# Side chains at the interface of a nanobody and an ABM domain protein

The target is an ABM domain-containing protein from Actinomycetes: MSVQIVRFRTSPEQATAVAEQIRAVFSAVRATAPQGMHYTALRETDQPVFTPILELSDGAENPLPSIPSAAAFRDWLPSRTGDYPVPRSCTIVGRYSA

The starting binder is a nanobody (VHH): EVQLVESGGGVVQPGRSLRLSCAASGFTFSSFIMHWVRQAPGKGLEWIGNIFGSGRTKYNPSLKSLVTISRDDSTNTLYLQMNSLRAEDTAIYYCARGDYWAWYHTENLEYWGKGTLVTVSS

Folding the sequences together gives this model.
């Protein structure tokens, strides 16, 4: 299991458009139904700060580049962030799901 | 299988220009951010820049005036144009495929070519 986390900030004016594009990407991900992936995108309640969290099973290839709306979002996003966020690899130290 | 094959390296005189090519296969080329990275003799990796599927580019600020990256999605080919070459540009030049979030960091590049050597000498 690999986990990658990214955190980025947008201007307040761009935050709604970014959230809408993230929702569109998630609709495409659901339609594609890729295996071996857990994907969550968070926005802080009071700030235009977003945190995508991608978990891939061992040996799974990241499906996002092959999903057209996800690739388009990746290409669209960098001009709308205040910096160039660095993805960080993480280790799971605990998880619970009901 | 993902393959990246660089070509166009060789010996070139200072002040000259050179265009490198990278032939890509085994994946949907237009879907990926593609990168150029170089390694001078005895040095670490130096990121040169990248190009998005949209054609938008980003460059290492120290190299921005020297290089131009382009892509031809109809032939699955990535290009690096280098101008006004100097001896310090002598390096092995690699193309690499970016993962989804690997916008400009060499640590997140999973697939690399074998490189093509450029030697800038009188």
């Amino acid at each position: 299991m690999s986990v990658q986390i990214v955190r980025f900030r947008t201007s307040p004016e761009q935050a709604t458009a970014v959230a809408e594009q993230i929702r569109a990407v998630f609709s495409a991900v659901r339609a594609t139904a890729p295996q071996g992936m857990h994907y969550t995108a968070l926005r802080e309640t009071d700030q235009p700060v977003f945190t995508p969290i991608l978990e891939l099973s061992d040996g799974a290839e990241n499906p996002l580049p092959s999903i057209p709306s996800a690739a388009a979002f990746r290409d669209w996003l960098p001009s709308r962030t205040g910096d160039y966020p660095v993805p960080r690899s993480c280790t799971i130290v605990g998880r619970y799901s009901a | 299988e993902v393959q990246l094959v660089e070509s166009g390296g060789g010996v070139v005189q200072p002040g000259r220009s050179l265009r490198l090519s990278c032939a890509a296969s085994g994946f949907t080329f237009s879907s990926f951010i593609m990168h150029w990275v170089r390694q001078a003799p005895g040095k670490g990796l130096e990121w040169i820049g990248n190009i998005f599927g949209s054609g938008r580019t980003k460059y290492n600020p120290s190299l921005k005036s020297l290089v131009t990256i382009s892509r031809d999605d109809s032939t699955n080919t990535l290009y690096l144009q280098m101008n006004s070459l100097r001896a310090e540009d002598t390096a092995i030049y690699y193309c690499a495929r970016g993962d989804y979030w690997a916008w400009y960091h060499t640590e997140n590049l999973e697939y690399w070519g074998k490189g093509t050597l450029v030697t800038v000498s009188s």

The site combines helical target residues, including P65, A70, R74, D75 and P78, with strand residues such as V6 and P52 and loop residues such as E61, Y84 and P87. The nanobody's CDR1 meets P65 and R74, CDR2 lies by D75 and Y84, and CDR3 spreads aromatic side chains across the site. Numbering is sequential along each chain and follows no antibody scheme.

All structures and changes in binding described here are computed predictions, and none has been measured. Each mutant is compared with the parent sequence, meaning the best design up to that point.

## 1. S31→E

Predicted affinity decreases sharply with S31→E in CDR1. The serine hydrogen-bonds to the backbone of target P65, while its own backbone bonds to target R74. The mutant cannot be placed reliably on the target, perhaps because a long, charged side chain does not fit so close an approach.

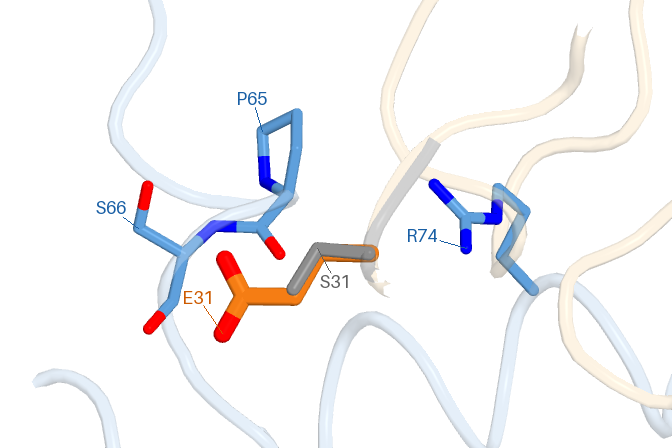
S31→E laid onto the parent pose near target P65, S66 and R74, with the old side chain gray, the new one orange and target residues blue. Each close-up shows one of several predicted models, with close polar atoms joined by dashes; the text counts only contacts that most of the models share.

## 2. I33→K

I33→K, also in CDR1, gives a far poorer predicted binder. Isoleucine rests against target R74. Lysine would bring a positive charge beside that arginine, so repulsion is a likely cause, although no dependable complex is available to show it.

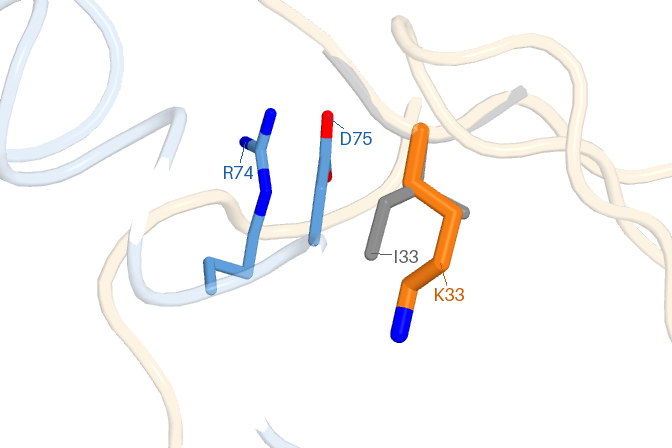
I33→K laid onto the parent pose beside target R74 and D75.

## 3. F32→W

The CDR1 substitution F32→W is predicted to be tolerated, with essentially no change. Tryptophan keeps phenylalanine's contact with target P65 and also reaches E61. There seems to be room for the larger ring but no benefit, and the parent sequence keeps F32.

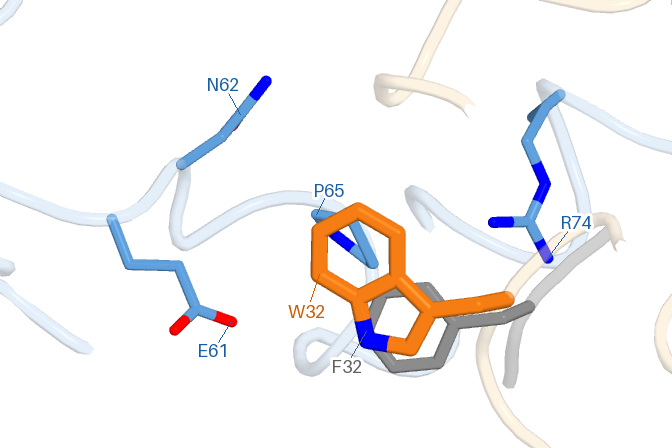
F32→W with target E61, N62, P65 and R74.

## 4. N108→F

With N108→F in CDR3, predicted affinity holds about level. The ring retains the contact with target P87 and adds R88. Elsewhere, binder S31 loses its hydrogen bond to target P65, and binder F52 loses touch with target P78. Gains and losses may cancel, and the substitution is not kept.

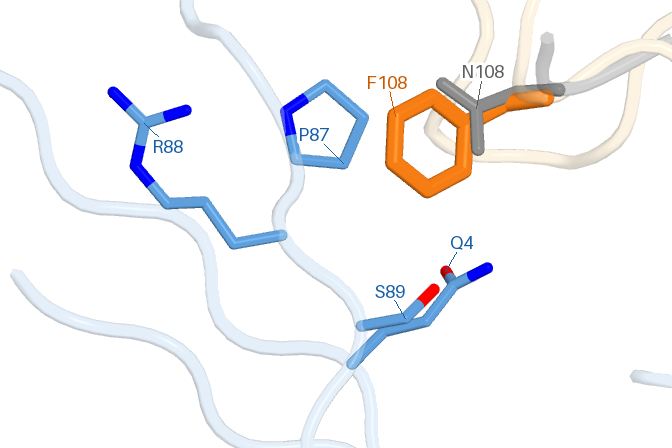
N108→F near target P87, R88 and S89.

## 5. S54→G

S54→G in CDR2 is predicted to be harmful. Serine only grazes target D75, so its contacts do little to explain the result, and the mutant's placement is uncertain. Glycine may make the loop too flexible.

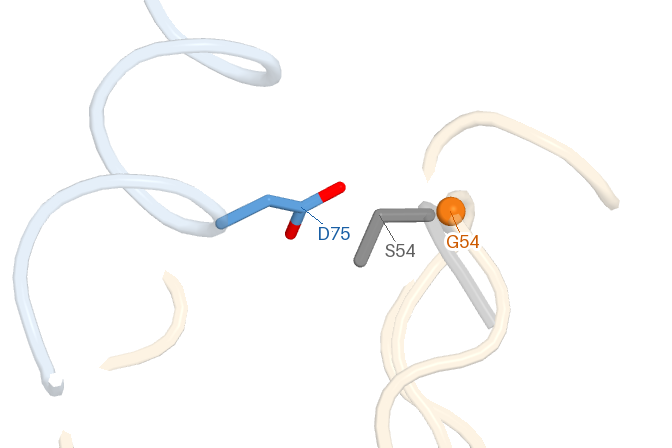
S54→G laid onto the parent pose next to target D75.

## 6. G53→R

G53→R in CDR2 is predicted to be harmless but brings no advantage. Where glycine hardly reaches target D75, arginine forms a salt bridge with it and leans on A71. Binder W101 also gains contact with target F8 and L77. However, the new charge sits near target R74, and binder S31 loses its bond to target P65, which plausibly offsets the gains. G53 stays.

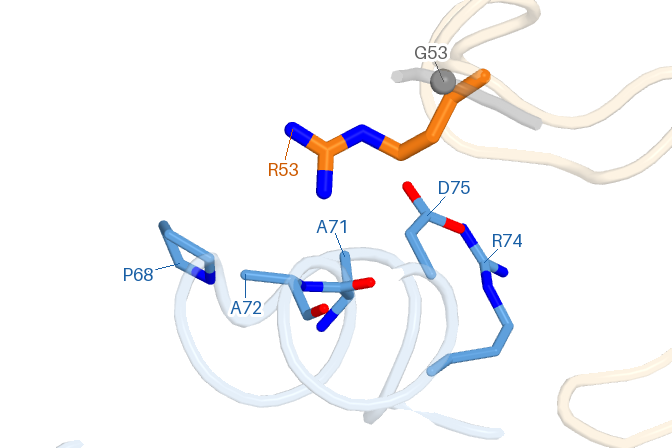
G53→R among target A71, R74 and D75.

## 7. Y100→R

The modelled interface deteriorates severely with Y100→R. This CDR3 tyrosine lies against target L64, P65, A70 and R74 and hydrogen-bonds to the A70 backbone. No convincing arrangement emerges with arginine, which probably suits neither the nonpolar surface nor the charge of R74.

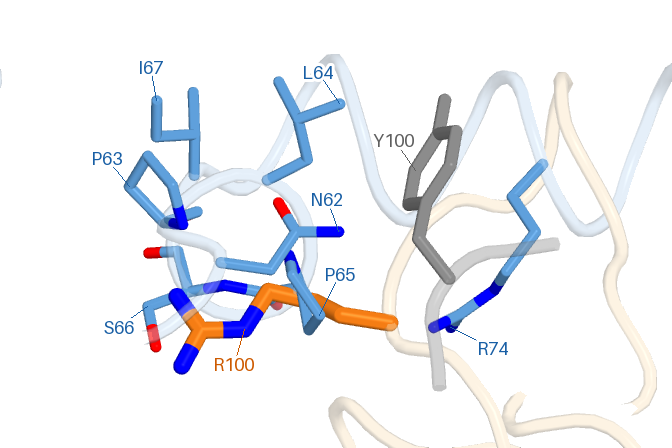
Y100→R laid onto the parent pose by target L64, P65 and R74.

## 8. D99→F

The CDR3 mutant D99→F is a poorer predicted binder. Aspartate has no consistent target contact in this parent sequence, and the mutant complex is uncertain, so contacts do not explain the loss. The aspartate might help shape the loop.

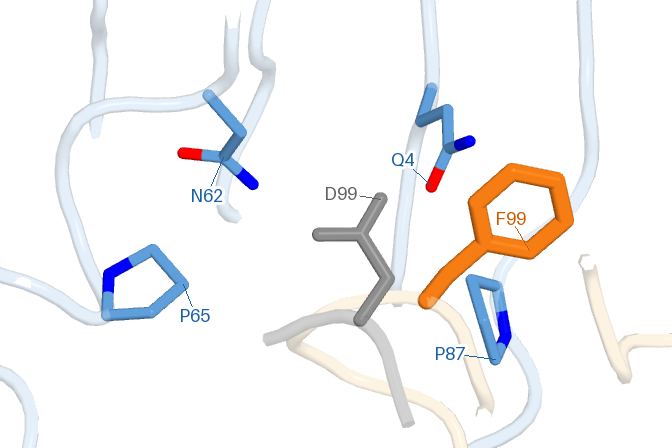
D99→F with target Q4, N62, P65 and P87.

## 9. W101→L

W101→L is predicted to be very damaging. The CDR3 tryptophan spans a nonpolar patch formed by target V6, P52 and P87. Leucine is also hydrophobic but may be too small to bridge these residues, and the mutant finds no well-defined position.

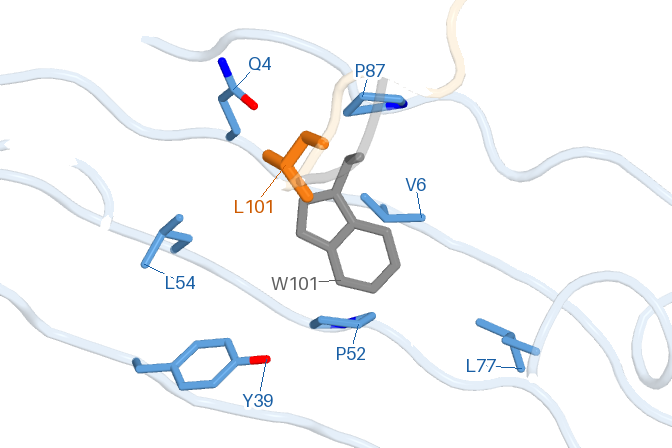
W101→L facing target V6, P52, L77 and P87.

## 10. Y100→V

Y100→V decreases predicted affinity steeply and leaves the binding mode unresolved. Valine adds no charge, so repulsion cannot be the whole explanation at this position. Losing the ring against target L64 and P65, along with the bond to A70, could account for both the valine and arginine results.

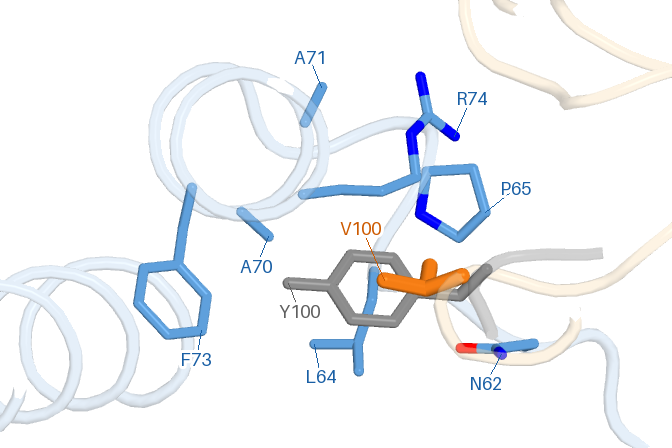
Y100→V with target L64, P65, A70 and R74.

## 11. W103→Y

The modelled interface improves with W103→Y in CDR3. Tryptophan touches target R74, L77, P78 and P85. Tyrosine trades L77 for Y84 and adds a hydrogen bond to the R74 backbone. Binder W101 now reaches target L77 and P85, while binder F52 loses target P78. The smaller ring seems to supply a well-placed hydroxyl while making room for W101. This mutant becomes the parent sequence.

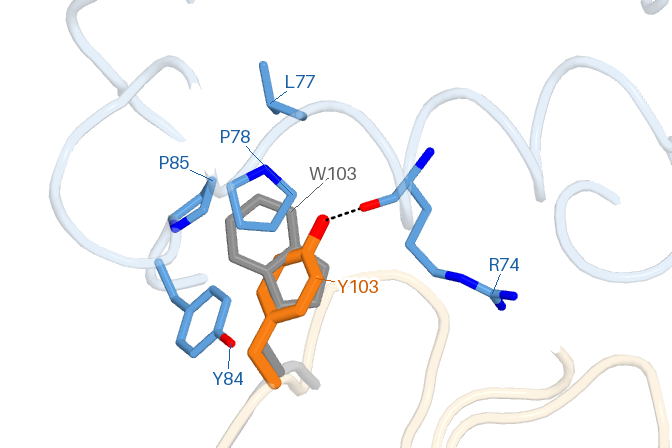
W103→Y among target R74, L77, P78, Y84 and P85.

## 12. W101→V

W101→V makes a much poorer predicted binder, with no trustworthy fit to the target. In the new parent sequence, tryptophan covers target V6, P52, L77, P85 and P87. As with leucine, a small aliphatic group apparently cannot replace the broad indole ring.

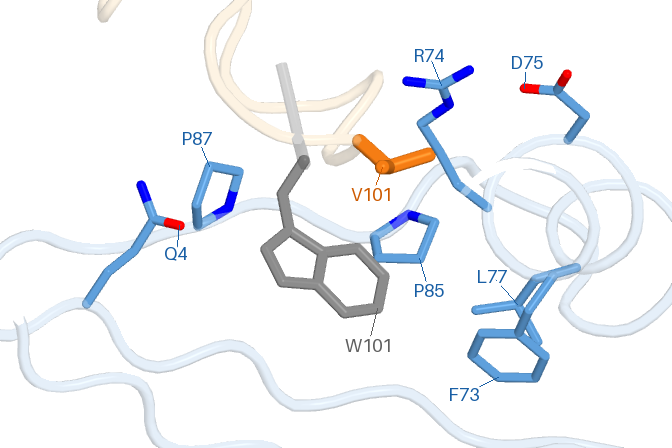
W101→V laid onto the parent pose near target L77, P85 and P87.

## 13. Y103→I

Y103→I is predicted to be highly harmful. Isoleucine has no hydroxyl for the backbone of target R74 and no flat face for P78, Y84 and P85. Its own contacts cannot be assigned, but the better showing of both tyrosine and tryptophan suggests a need for an aromatic ring.

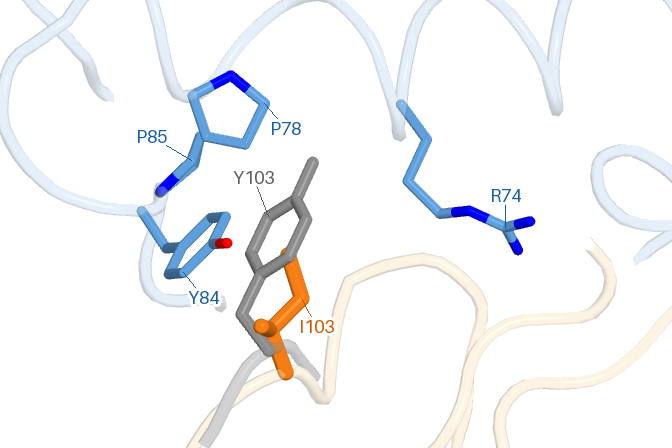
Y103→I with target R74, P78, Y84 and P85.

## 14. Y100→W

Predicted affinity decreases greatly with Y100→W, and the complex becomes ill-defined. Aromatic character alone is evidently insufficient. Tryptophan may be too bulky between target P65 and R74, or unable to reproduce tyrosine's bond to the A70 backbone.

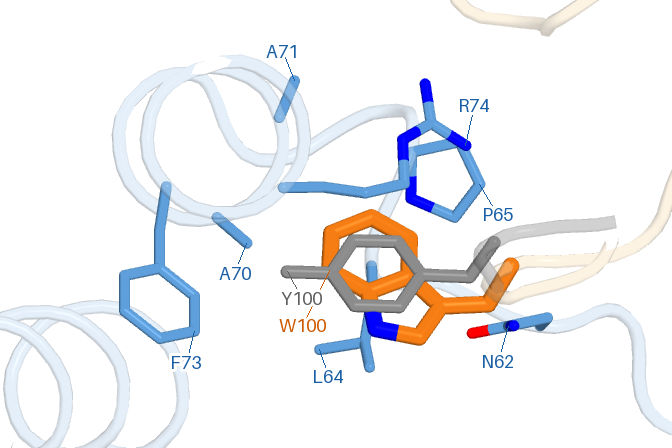
Y100→W beside target L64, P65, A70 and R74.

## 15. D99→I

With D99→I, the modelled interface deteriorates badly. In the current parent sequence, aspartate hydrogen-bonds to target Q4, which an isoleucine side chain cannot do. The mutant has no reliable placement. Since phenylalanine also fares poorly in a parent lacking that bond, the position may favor a small polar residue for the loop's sake too.

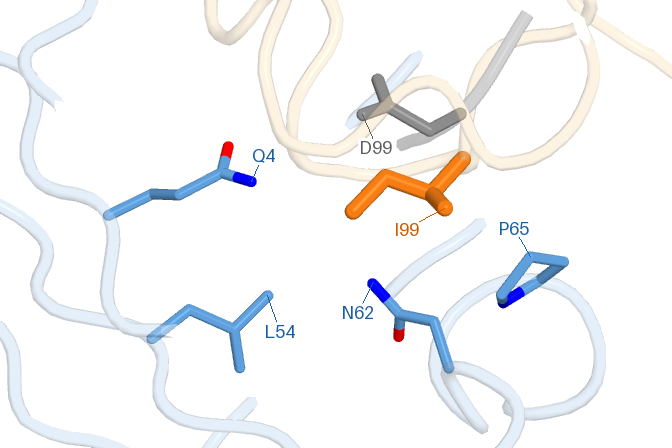
D99→I near target Q4, L54, N62 and P65.

## 16. F52→L

F52→L in CDR2 is predicted to be advantageous. Leucine sits against target D75, as phenylalanine does, so the contact changes lie elsewhere. Binder S54 settles against D75 and binder D99 gains a hydrogen bond to target N62, while binder R56 loses its bond to the D75 backbone. The smaller side chain may let the loops seat better. L52 joins Y103 in the parent sequence.

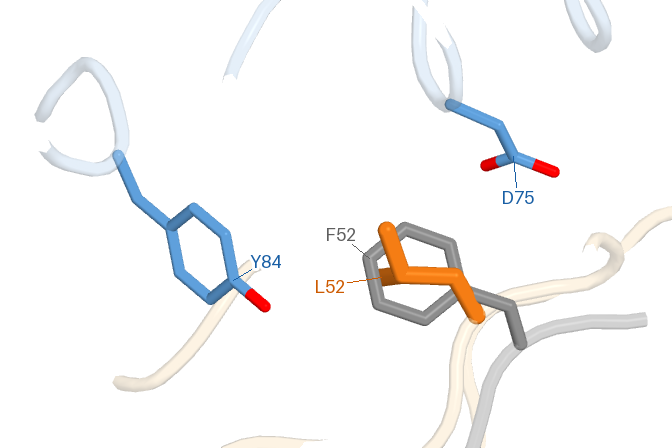
F52→L with target D75 and Y84.

## 17. H105→G

Predicted affinity increases with H105→G in CDR3. Histidine touches target V86, whereas glycine makes no lasting contact, and binder Y104 also loses its contact with target Y84. These losses do not explain the gain, though glycine might relieve strain in the loop. The substitution is carried forward.

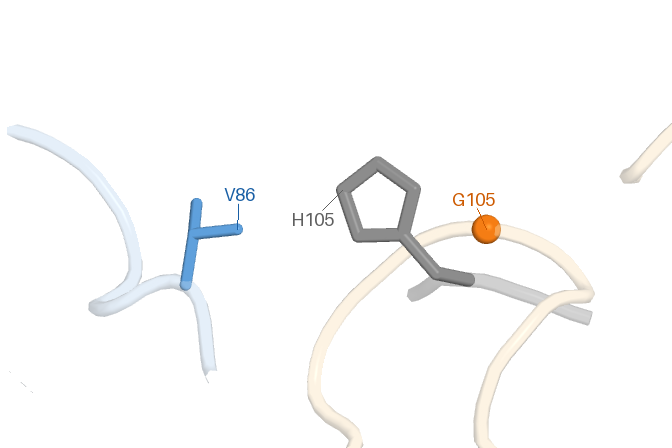
H105→G beside target V86.

## What this target wants from a binder

The best design carries F52→L + W103→Y + H105→G and is a far better predicted binder than the start. Its sequence is: EVQLVESGGGVVQPGRSLRLSCAASGFTFSSFIMHWVRQAPGKGLEWIGNILGSGRTKYNPSLKSLVTISRDDSTNTLYLQMNSLRAEDTAIYYCARGDYWAYYGTENLEYWGKGTLVTVSS

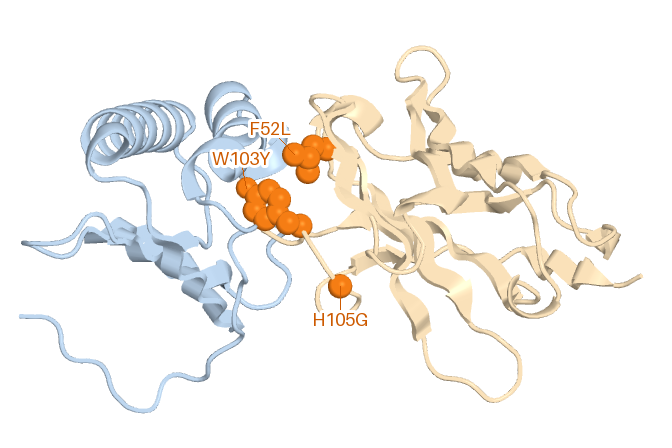
The whole final complex, with the target pale blue, the binder pale orange and the substitutions F52→L + W103→Y + H105→G as orange spheres.

The predictions favor an aromatic core in CDR3, with a particular ring at each position. Y100 covers the target surface around L64 and P65 and bonds to the A70 backbone. W101 spans the nonpolar patch of target V6, P52, L77, P85 and P87. Y103 lies against target P78, Y84 and P85 and bonds to the R74 backbone. Every aliphatic replacement tried in this core is predicted to be very damaging, as is arginine or tryptophan at position 100.

Around the core, the predictions favor modest side chains: serine at 31, isoleucine at 33 against target R74, leucine at 52 and serine at 54 against target D75, aspartate at 99 near target N62, and glycine at 105. Binder R97 keeps a salt bridge to target E61, though no mutant tests its value.

The predictions argue against glutamate at 31, lysine at 33, glycine at 54 and hydrophobic residues at 99. The larger side chains tried at 32, 53 and 108 add contacts without raising predicted affinity, so a new contact is best judged together with what happens across the rest of the interface.